# Mutating a nanobody against a Shewanella phage tail assembly protein

The target is a phage tail assembly protein, or possibly one domain of it, from an unclassified Shewanella: MSKNTVITLVNPIKRGDTEIKEITLTKPTAGHLRGLKTANVVELDFDSHKKLVPRLTDLTEAEFLSLDVEDVLTIQTEVAGFFVASKLSQLA

The starting binder is a 117-residue nanobody: QVQLVESGGGLVQPGGSLRLSCAASRSMATFVYVGWYRQAPGKERESVASHLASSEIKYADSVKGRFTISRDNAKNTVYLQMNSLKPEDTAVYYCTTYDILTKETSWGQGTQVTVSS

In silico complex, binder last:
Amino acid sequence: MSKNTVITLVNPIKRGDTEIKEITLTKPTAGHLRGLKTANVVELDFDSHKKLVPRLTDLTEAEFLSLDVEDVLTIQTEVAGFFVASKLSQLA
Amino acid sequence: QVQLVESGGGLVQPGGSLRLSCAASRSMATFVYVGWYRQAPGKERESVASHLASSEIKYADSVKGRFTISRDNAKNTVYLQMNSLKPEDTAVYYCTTYDILTKETSWGQGTQVTVSS
Repeated sequence: MSKNTVITLVNPIKRGDTEIKEITLTKPTAGHLRGLKTANVVELDFDSHKKLVPRLTDLTEAEFLSLDVEDVLTIQTEVAGFFVASKLSQLA
Repeated sequence: QVQLVESGGGLVQPGGSLRLSCAASRSMATFVYVGWYRQAPGKERESVASHLASSEIKYADSVKGRFTISRDNAKNTVYLQMNSLKPEDTAVYYCTTYDILTKETSWGQGTQVTVSS
């Protein structure tokens, strides 16, 4: 039961003659994390996300590297959100 | 440091609708959590709606089916659409956020919603 997240880019990027305006992000499984440390993903480690994001989207690494920094941070935060479990109970 | 400014509150009759807005003073890209709380006179503050970045949205039982939280990162704004309002919804509504990068929780000043005949 996967739940996809759609992220609208503030700064669309080009793919040939078209633009990528939205990113569909698939919920990670254990297989997507091969060779990665979960702690690094939660801490927004760039090299970890550079490897992980192409596994969770239809973006290539080159396309990920061409994103504006604001959009990179949004994507990184959405990915990290899958791993941040209990903050809501502490805000109540 | 972020400033959160709520707007859209007011006086409305039972059954009416309001849309609250929460404008952030900077990019919301690292806000892993956004939420709405409310506090009525003489009552404890309670969570109304929350949105975790992984698209997990939760509502208090008393507002399910009537309220919808959303966010628009391009406009740096969080919304709360409130439909089928009841007198029991009368409260000051507060916007709150948690920034995963800075590890800071922020609160707005609140906006008054009054549901009365």

Numbering runs sequentially along each chain, without an antibody scheme. Every structure and binding change here comes from a computational model, and none has been measured.

The site spans a target helix, the C-terminal tail that follows it and a separate loop carrying L44. In the starting binder, CDR1 residues A29, T30 and V32 meet the helix at target L73 and T77, while CDR2 residues A53 and S54 cover target T77, E78 and F82. Binder Y33 and framework Y37 reach the tail, and I100 and L101 in CDR3 rest on target L44.

Each step mutates the best design so far, called the incumbent, and is judged against it.

## Step 1: S50D and L101I

For the S50D/L101I variant, binding to the target probably deteriorates. Binder S50 in CDR2 has no stable partner, while L101 lies against target L44. Adding a charge or moving the leucine's branch point could be costly, but the variant cannot be placed reliably enough to tell.

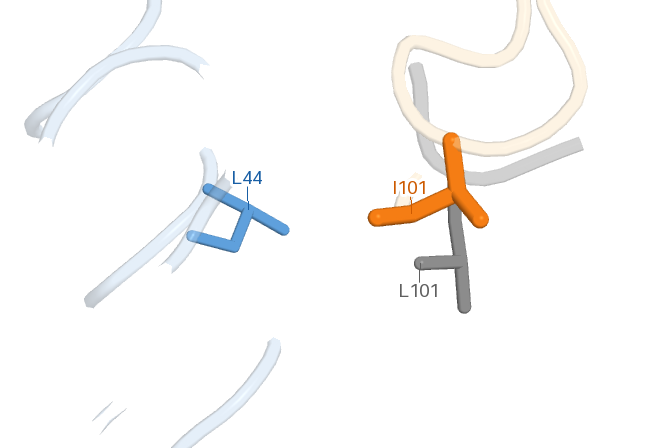
L101I beside target L44, with the old side chain gray, the new one orange and target residues blue. Throughout, dashed lines are the polar contacts of just the one model drawn; a bond that most other predictions lack is treated as absent in the text.

## Step 2: F31P and L52I

Engagement of the target by the F31P/L52I variant is predicted to wane. Binder F31 and L52 only graze target T77 and G81, respectively, so little direct contact is at stake. The new geometry is uncertain, though proline may distort the CDR1 backbone.

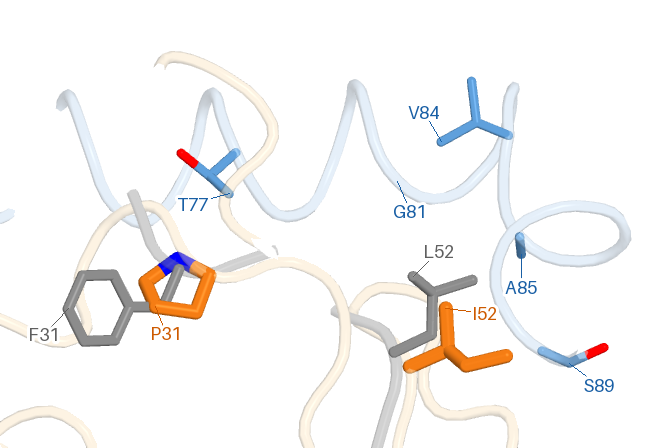
L52I and F31P with target T77, G81, V84, A85 and S89.

## Step 3: L52F and A53S

With L52F and A53S in place, the target is expected to be engaged better than by the incumbent. Where leucine merely brushed target G81, the larger F52 ring settles against L88 and A92 in the target's tail. Its CDR2 neighbor trades alanine's packing on target T77 and E78 for a serine hydrogen bond to E78.

The binder shifts, adding hydrogen bonds from Y33 to the target L91 backbone and from T105 to target K87, while losing some packing, including that of S54 on target F82. An aromatic ring for the nonpolar tail residues and a hydroxyl for the carboxylate may both help. The pair is carried forward.

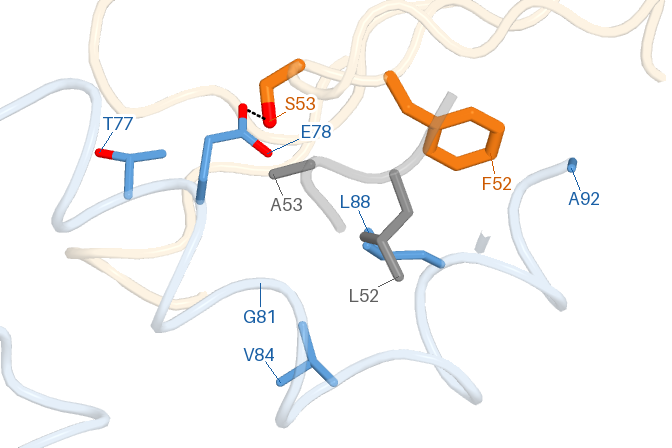
A53S and L52F with target residues including E78, G81, L88 and A92.

## Step 4: T30S, Y33L and S53A

Basically, T30S, Y33L and S53A push predicted binding sharply downward. Binder position 30 still touches target L73, but L33 gives up tyrosine's hydrogen bond to the target L91 backbone and leans on target A92. A53 returns to packing on target T77 and E78 without a hydrogen bond. Removing these two hydroxyls plausibly explains much of the drop, and the shifted pose also breaks the bond from binder Y37 to target L91.

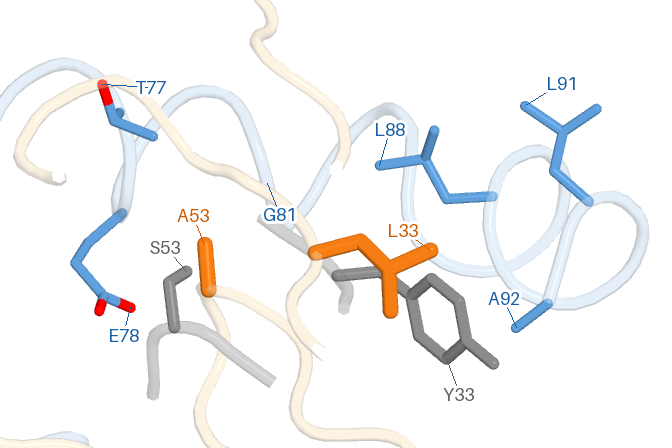
S53A and Y33L with target residues including T77, E78, L91 and A92.

## Step 5: T30S, V32I and I100N

After T30S, V32I and I100N, the binder is predicted to show a large loss in affinity relative to the incumbent. Binder T30 normally sits on target L73, V32 on target T77 and L88, and I100 on target T77, A80 and V84. No trustworthy structure emerges, but a polar asparagine seems a poor match for that last, largely nonpolar patch.

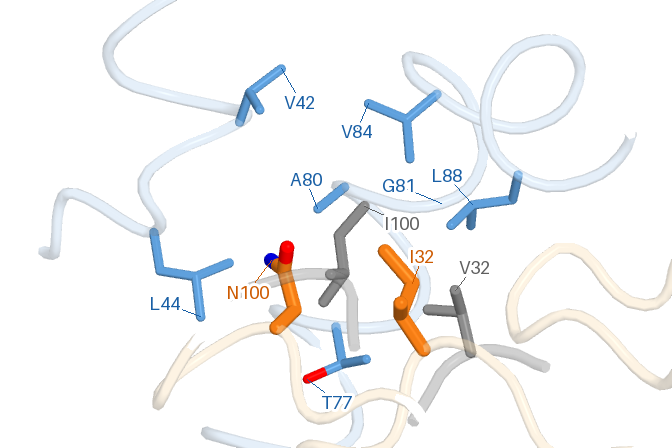
V32I and I100N with target residues including T77, A80, V84 and L88.

## Step 6: Y33F and T105R

For the Y33F/T105R variant, binding probably weakens. Lacking the hydroxyl, binder F33 loses the bond to the target L91 backbone and rests on target A92. In CDR3, R105 bonds to that same backbone, replacing threonine's bond to target K87. The pose moves and binder S53 loses its bond to target E78, so the new contacts may not repay the lost ones.

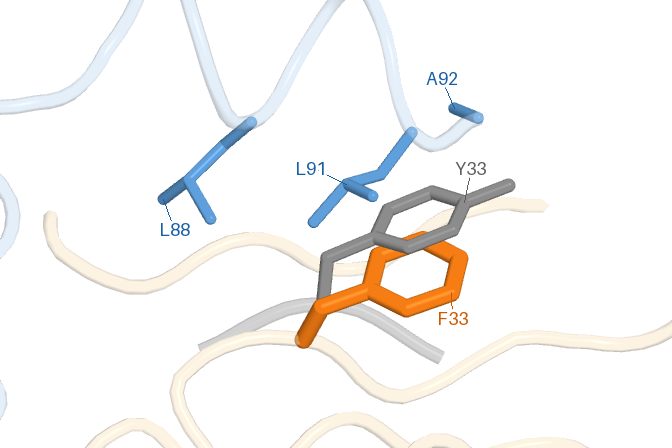
Y33F with target L88, L91 and A92.

## Step 7: V32L, S50N and S54N

Modelled engagement by the V32L/S50N/S54N variant falls steeply. Binder L32 keeps target L88 but exchanges T77 for V84, and N50 hardly reaches target A92, against which serine packed. N54 retains a backbone bond to target E78 and adds contact with F82. The larger cost may be indirect: as the binder moves, both Y33 and Y37 lose their bonds to the target L91 backbone.

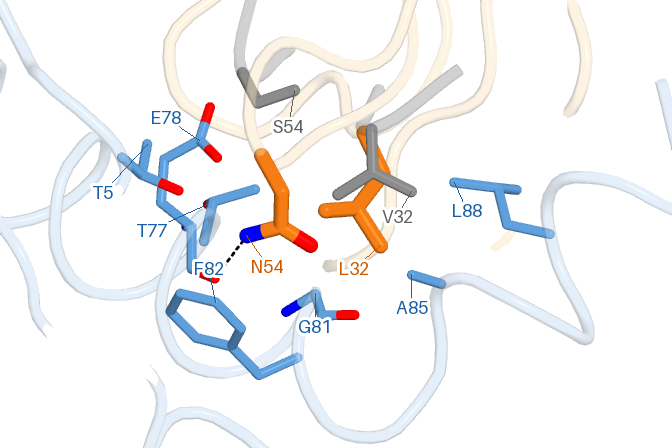
S54N and V32L with target residues including T77, E78, F82 and L88.

## Step 8: Y33P and S53A

With Y33P and S53A in place, predicted engagement is far worse than the incumbent's. The variant has no dependable pose, but neither new side chain can supply the hydrogen bonds that Y33 and S53 make to the target's L91 backbone and E78. Proline may also strain CDR1.

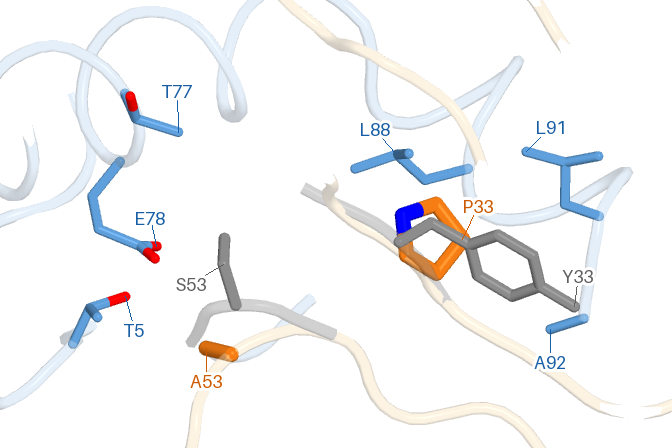
S53A and Y33P laid onto the earlier design's pose, near target E78, L88, L91 and A92.

## Step 9: S53G, E56S and L101I

Together, S53G, E56S and L101I drive computed binding a long way down. Glycine removes the side chain that bonds to target E78, and isoleucine reshapes the one touching target L44. Binder E56 only skims target M1, so the other two mutations seem likelier causes, although the new contacts remain unresolved.

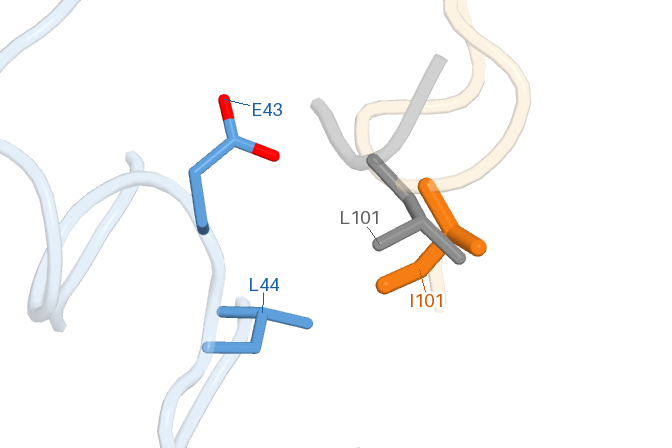
L101I with target E43 and L44.

## Step 10: T30G and S54E

After T30G and S54E, the binder is expected to have much lower affinity than the incumbent. Glycine deletes the side chain resting on target L73. Binder position 54 bonds to target E78 through its backbone, so a glutamate there could bring two negative charges together. Without a reliable pose, that repulsion is conjecture.

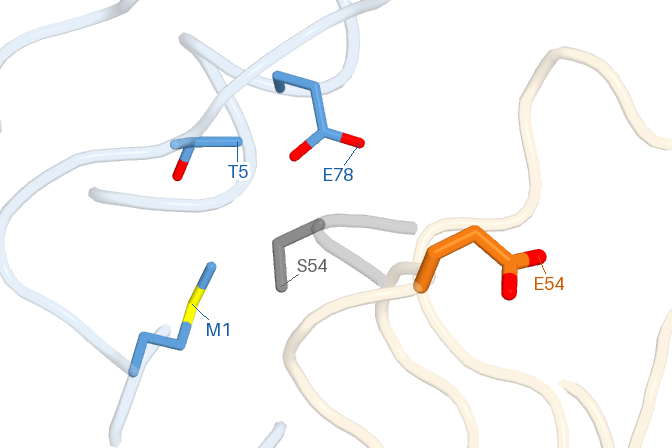
S54E laid onto the earlier design's pose, with target M1, T5 and E78.

## Step 11: A29W, S53Y and Y98E

For the A29W/S53Y/Y98E variant, binding probably deteriorates severely. Large rings replace binder A29, which lightly touches target L73 and T77, and S53, which bonds to target E78. CDR3 also loses the tyrosine lying against target K87 and L91. Crowding at the helix and lost tail packing are both plausible, but the variant's placement is too uncertain to confirm either.

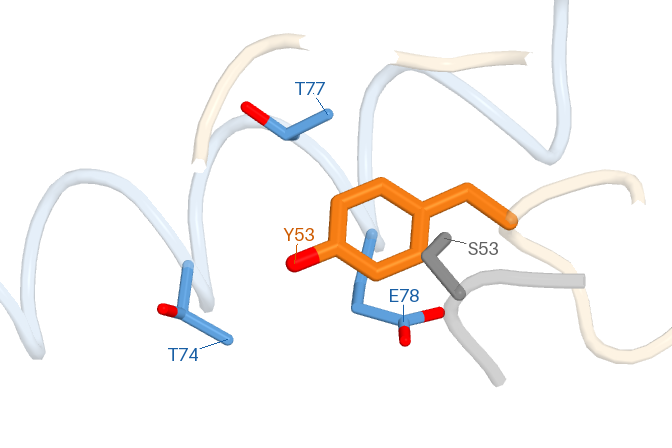
S53Y with target T74, T77 and E78.

## Step 12: Y33E, S54Q and E56L

Engagement by the Y33E/S54Q/E56L variant is predicted to intensify. Binder position 33 leaves target L91 for an earlier stretch of the tail, where glutamate hydrogen-bonds to target S86 and the backbone of K87 and L88. A carboxylate can accept several hydrogen bonds at once, which likely suits a loop with exposed backbone amides.

Binder Q54 keeps its backbone bond to target E78, adds a bond to that residue's own backbone and lies against target F82. L56 finds no lasting partner. As the pose shifts, binder S27 gains a bond to target E70, and Y37 switches from the backbone of target L91 to that of L88. No mutation is tested alone, so credit stays with the trio, which is carried forward.

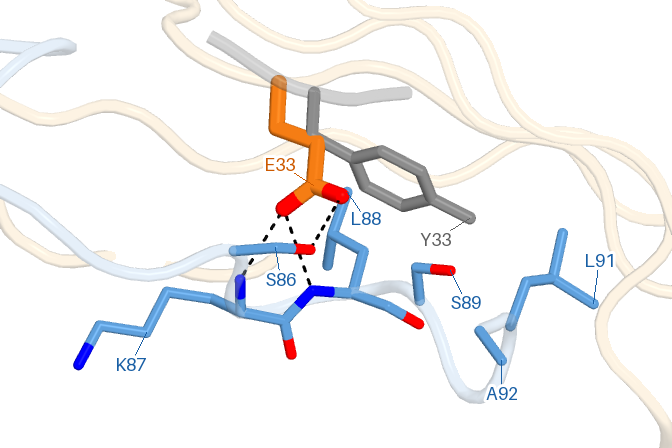
Y33E with target S86, K87, L88, S89, L91 and A92.

## Step 13: S55D and Y59R

With S55D and Y59R in place, the target is predicted to be engaged about as well as by the incumbent. Both CDR2 positions are peripheral, which may explain the tie: before and after, 55 has no stable contact and 59 only grazes target L91. A salt bridge appears between binder K103 and target E43 without evident net benefit, and the incumbent stays.

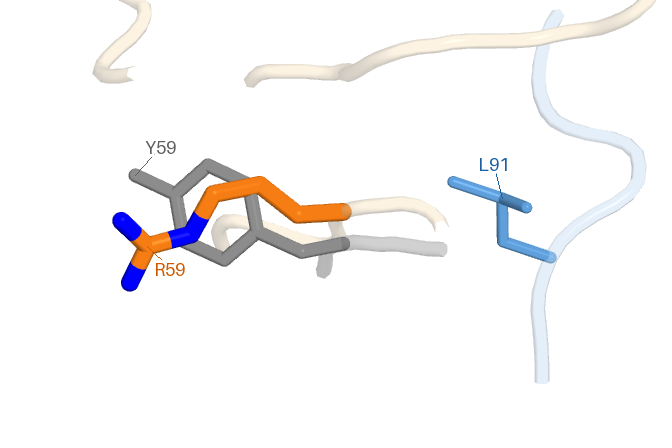
Y59R with target L91.

## Step 14: F52W, S53K and Y98R

In short, F52W, S53K and Y98R push modelled binding strongly downward. Binder W52 keeps target A85 and S86 but swaps G81 for V84. R98 holds target K87 and bonds to the A85 backbone, yet loses L88. K53 still touches target G81 but forfeits both of serine's hydrogen bonds to E78. Despite the opposite charges, no salt bridge replaces them, perhaps because lysine is too long for this spot.

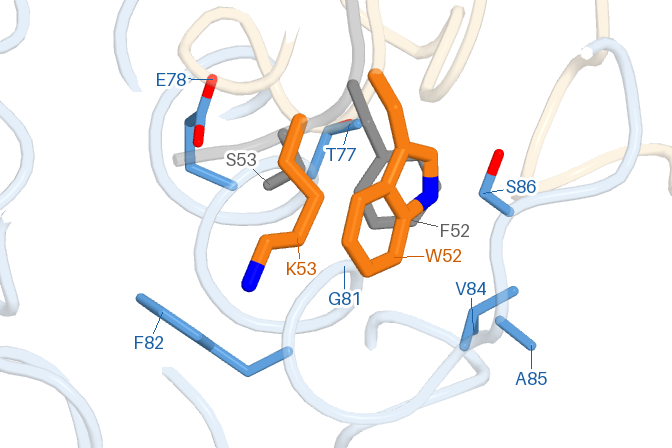
F52W and S53K with target residues including E78, G81, V84, A85 and S86.

## Step 15: S27R, A29K and Y98E

After S27R, A29K and Y98E, computed affinity falls far below the incumbent's. Binder S27 bonds to target E70, and A29 nestles against target L73 while its backbone bonds to T77. Long, charged replacements may not fit so near the helix. Y98E also removes the ring lying on target K87 and L88. The model offers no convincing pose to separate these effects.

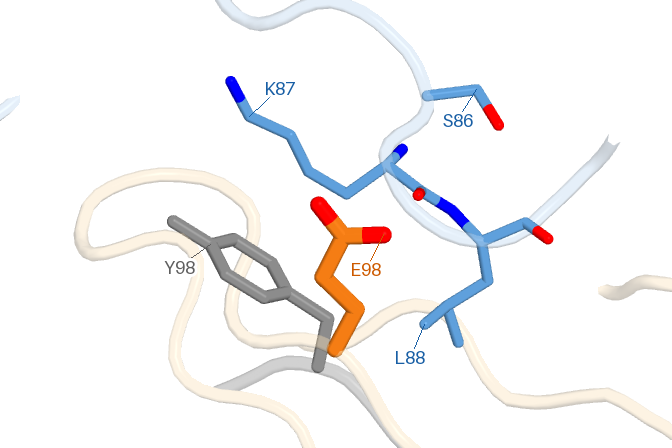
Y98E laid onto the earlier design's pose, with target S86, K87 and L88.

## Step 16: S55D and T97L

For the S55D/T97L variant, binding probably declines. Binder position 55 still lacks a steady partner, and 97 in CDR3 still just brushes target L88, so local contacts do not explain it. Elsewhere, binder S27 loses its bond to target E70. Since S55D is tolerated alongside Y59R, an indirect effect of T97L is the likelier cause.

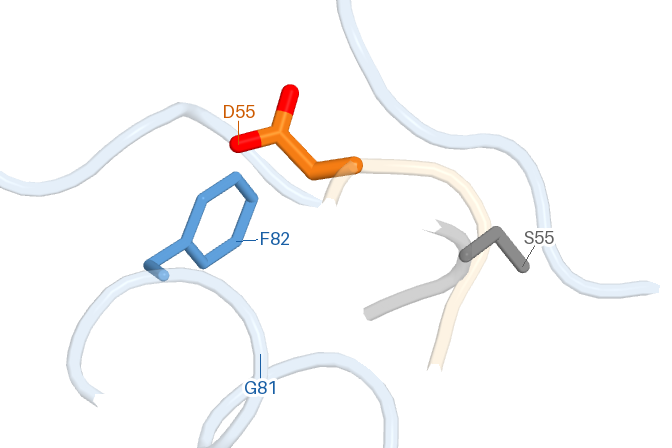
S55D with target G81 and F82, the old binder laid onto the new pose.

## Step 17: Q54R and T96L

Engagement by the Q54R/T96L variant is expected to wane greatly. Binder R54 keeps its backbone bond to target E78 and its contact with F82, and reaches target T5, but loses glutamine's extra bond to the E78 backbone. In CDR3, L96 touches target L88 as threonine did. Binder S47 and K58 both let go of target L91, while Y37 moves there from target Q90, suggesting a disturbed hold on the tail.

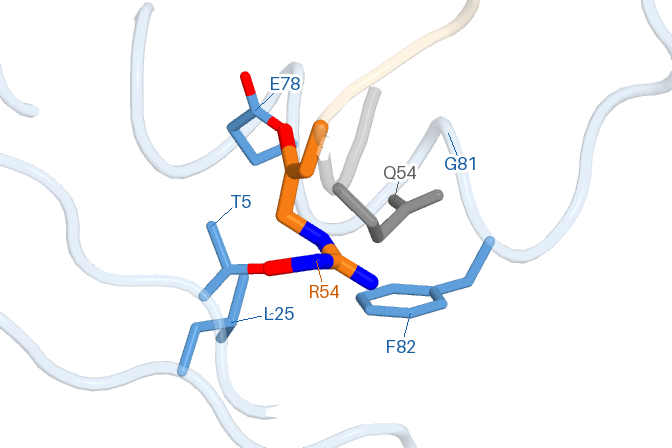
Q54R with target T5, L25, E78, G81 and F82.

## The final design: Y33E, L52F, A53S, S54Q and E56L

The best design combines the mutations of steps 3 and 12: QVQLVESGGGLVQPGGSLRLSCAASRSMATFVEVGWYRQAPGKERESVASHFSQSLIKYADSVKGRFTISRDNAKNTVYLQMNSLKPEDTAVYYCTTYDILTKETSWGQGTQVTVSS

It is predicted to bind far better than the start, with moderate confidence in the modelled interface.

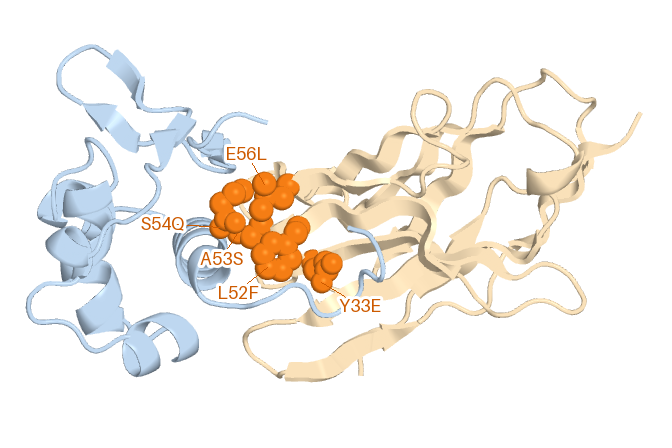
The whole final complex, with the target pale blue, the binder pale orange and side chains that differ from the start as orange spheres.

## What this target wants from a binder

Along the target helix, the predictions favor small CDR1 residues: binder S27 at target E70, and A29, T30 and V32 over target L73 and T77. In CDR2, they favor neutral hydrogen-bonding partners for target E78, a short serine at 53 and a glutamine at 54, beside a phenylalanine at 52 covering target G81, A85 and S86.

On the tail, the preferred design uses binder E33 and Y37 to bond to exposed backbone, with S47, K58, T96 and aromatic Y98 packed alongside. Aliphatic I100 and L101 cover the target's nonpolar surface at A80, V84 and L44.

The predictions disfavor variants that replace binder S53, put charge at 98 or polarity at 100, enlarge A29, or bring proline or glycine into CDR1. Because these mutations all come in combinations, each warning is an inference. Placing a positive residue near target E70 or E78 does not ensure a predicted gain either, and the model appears to care more about side-chain fit and preserved hydrogen bonds.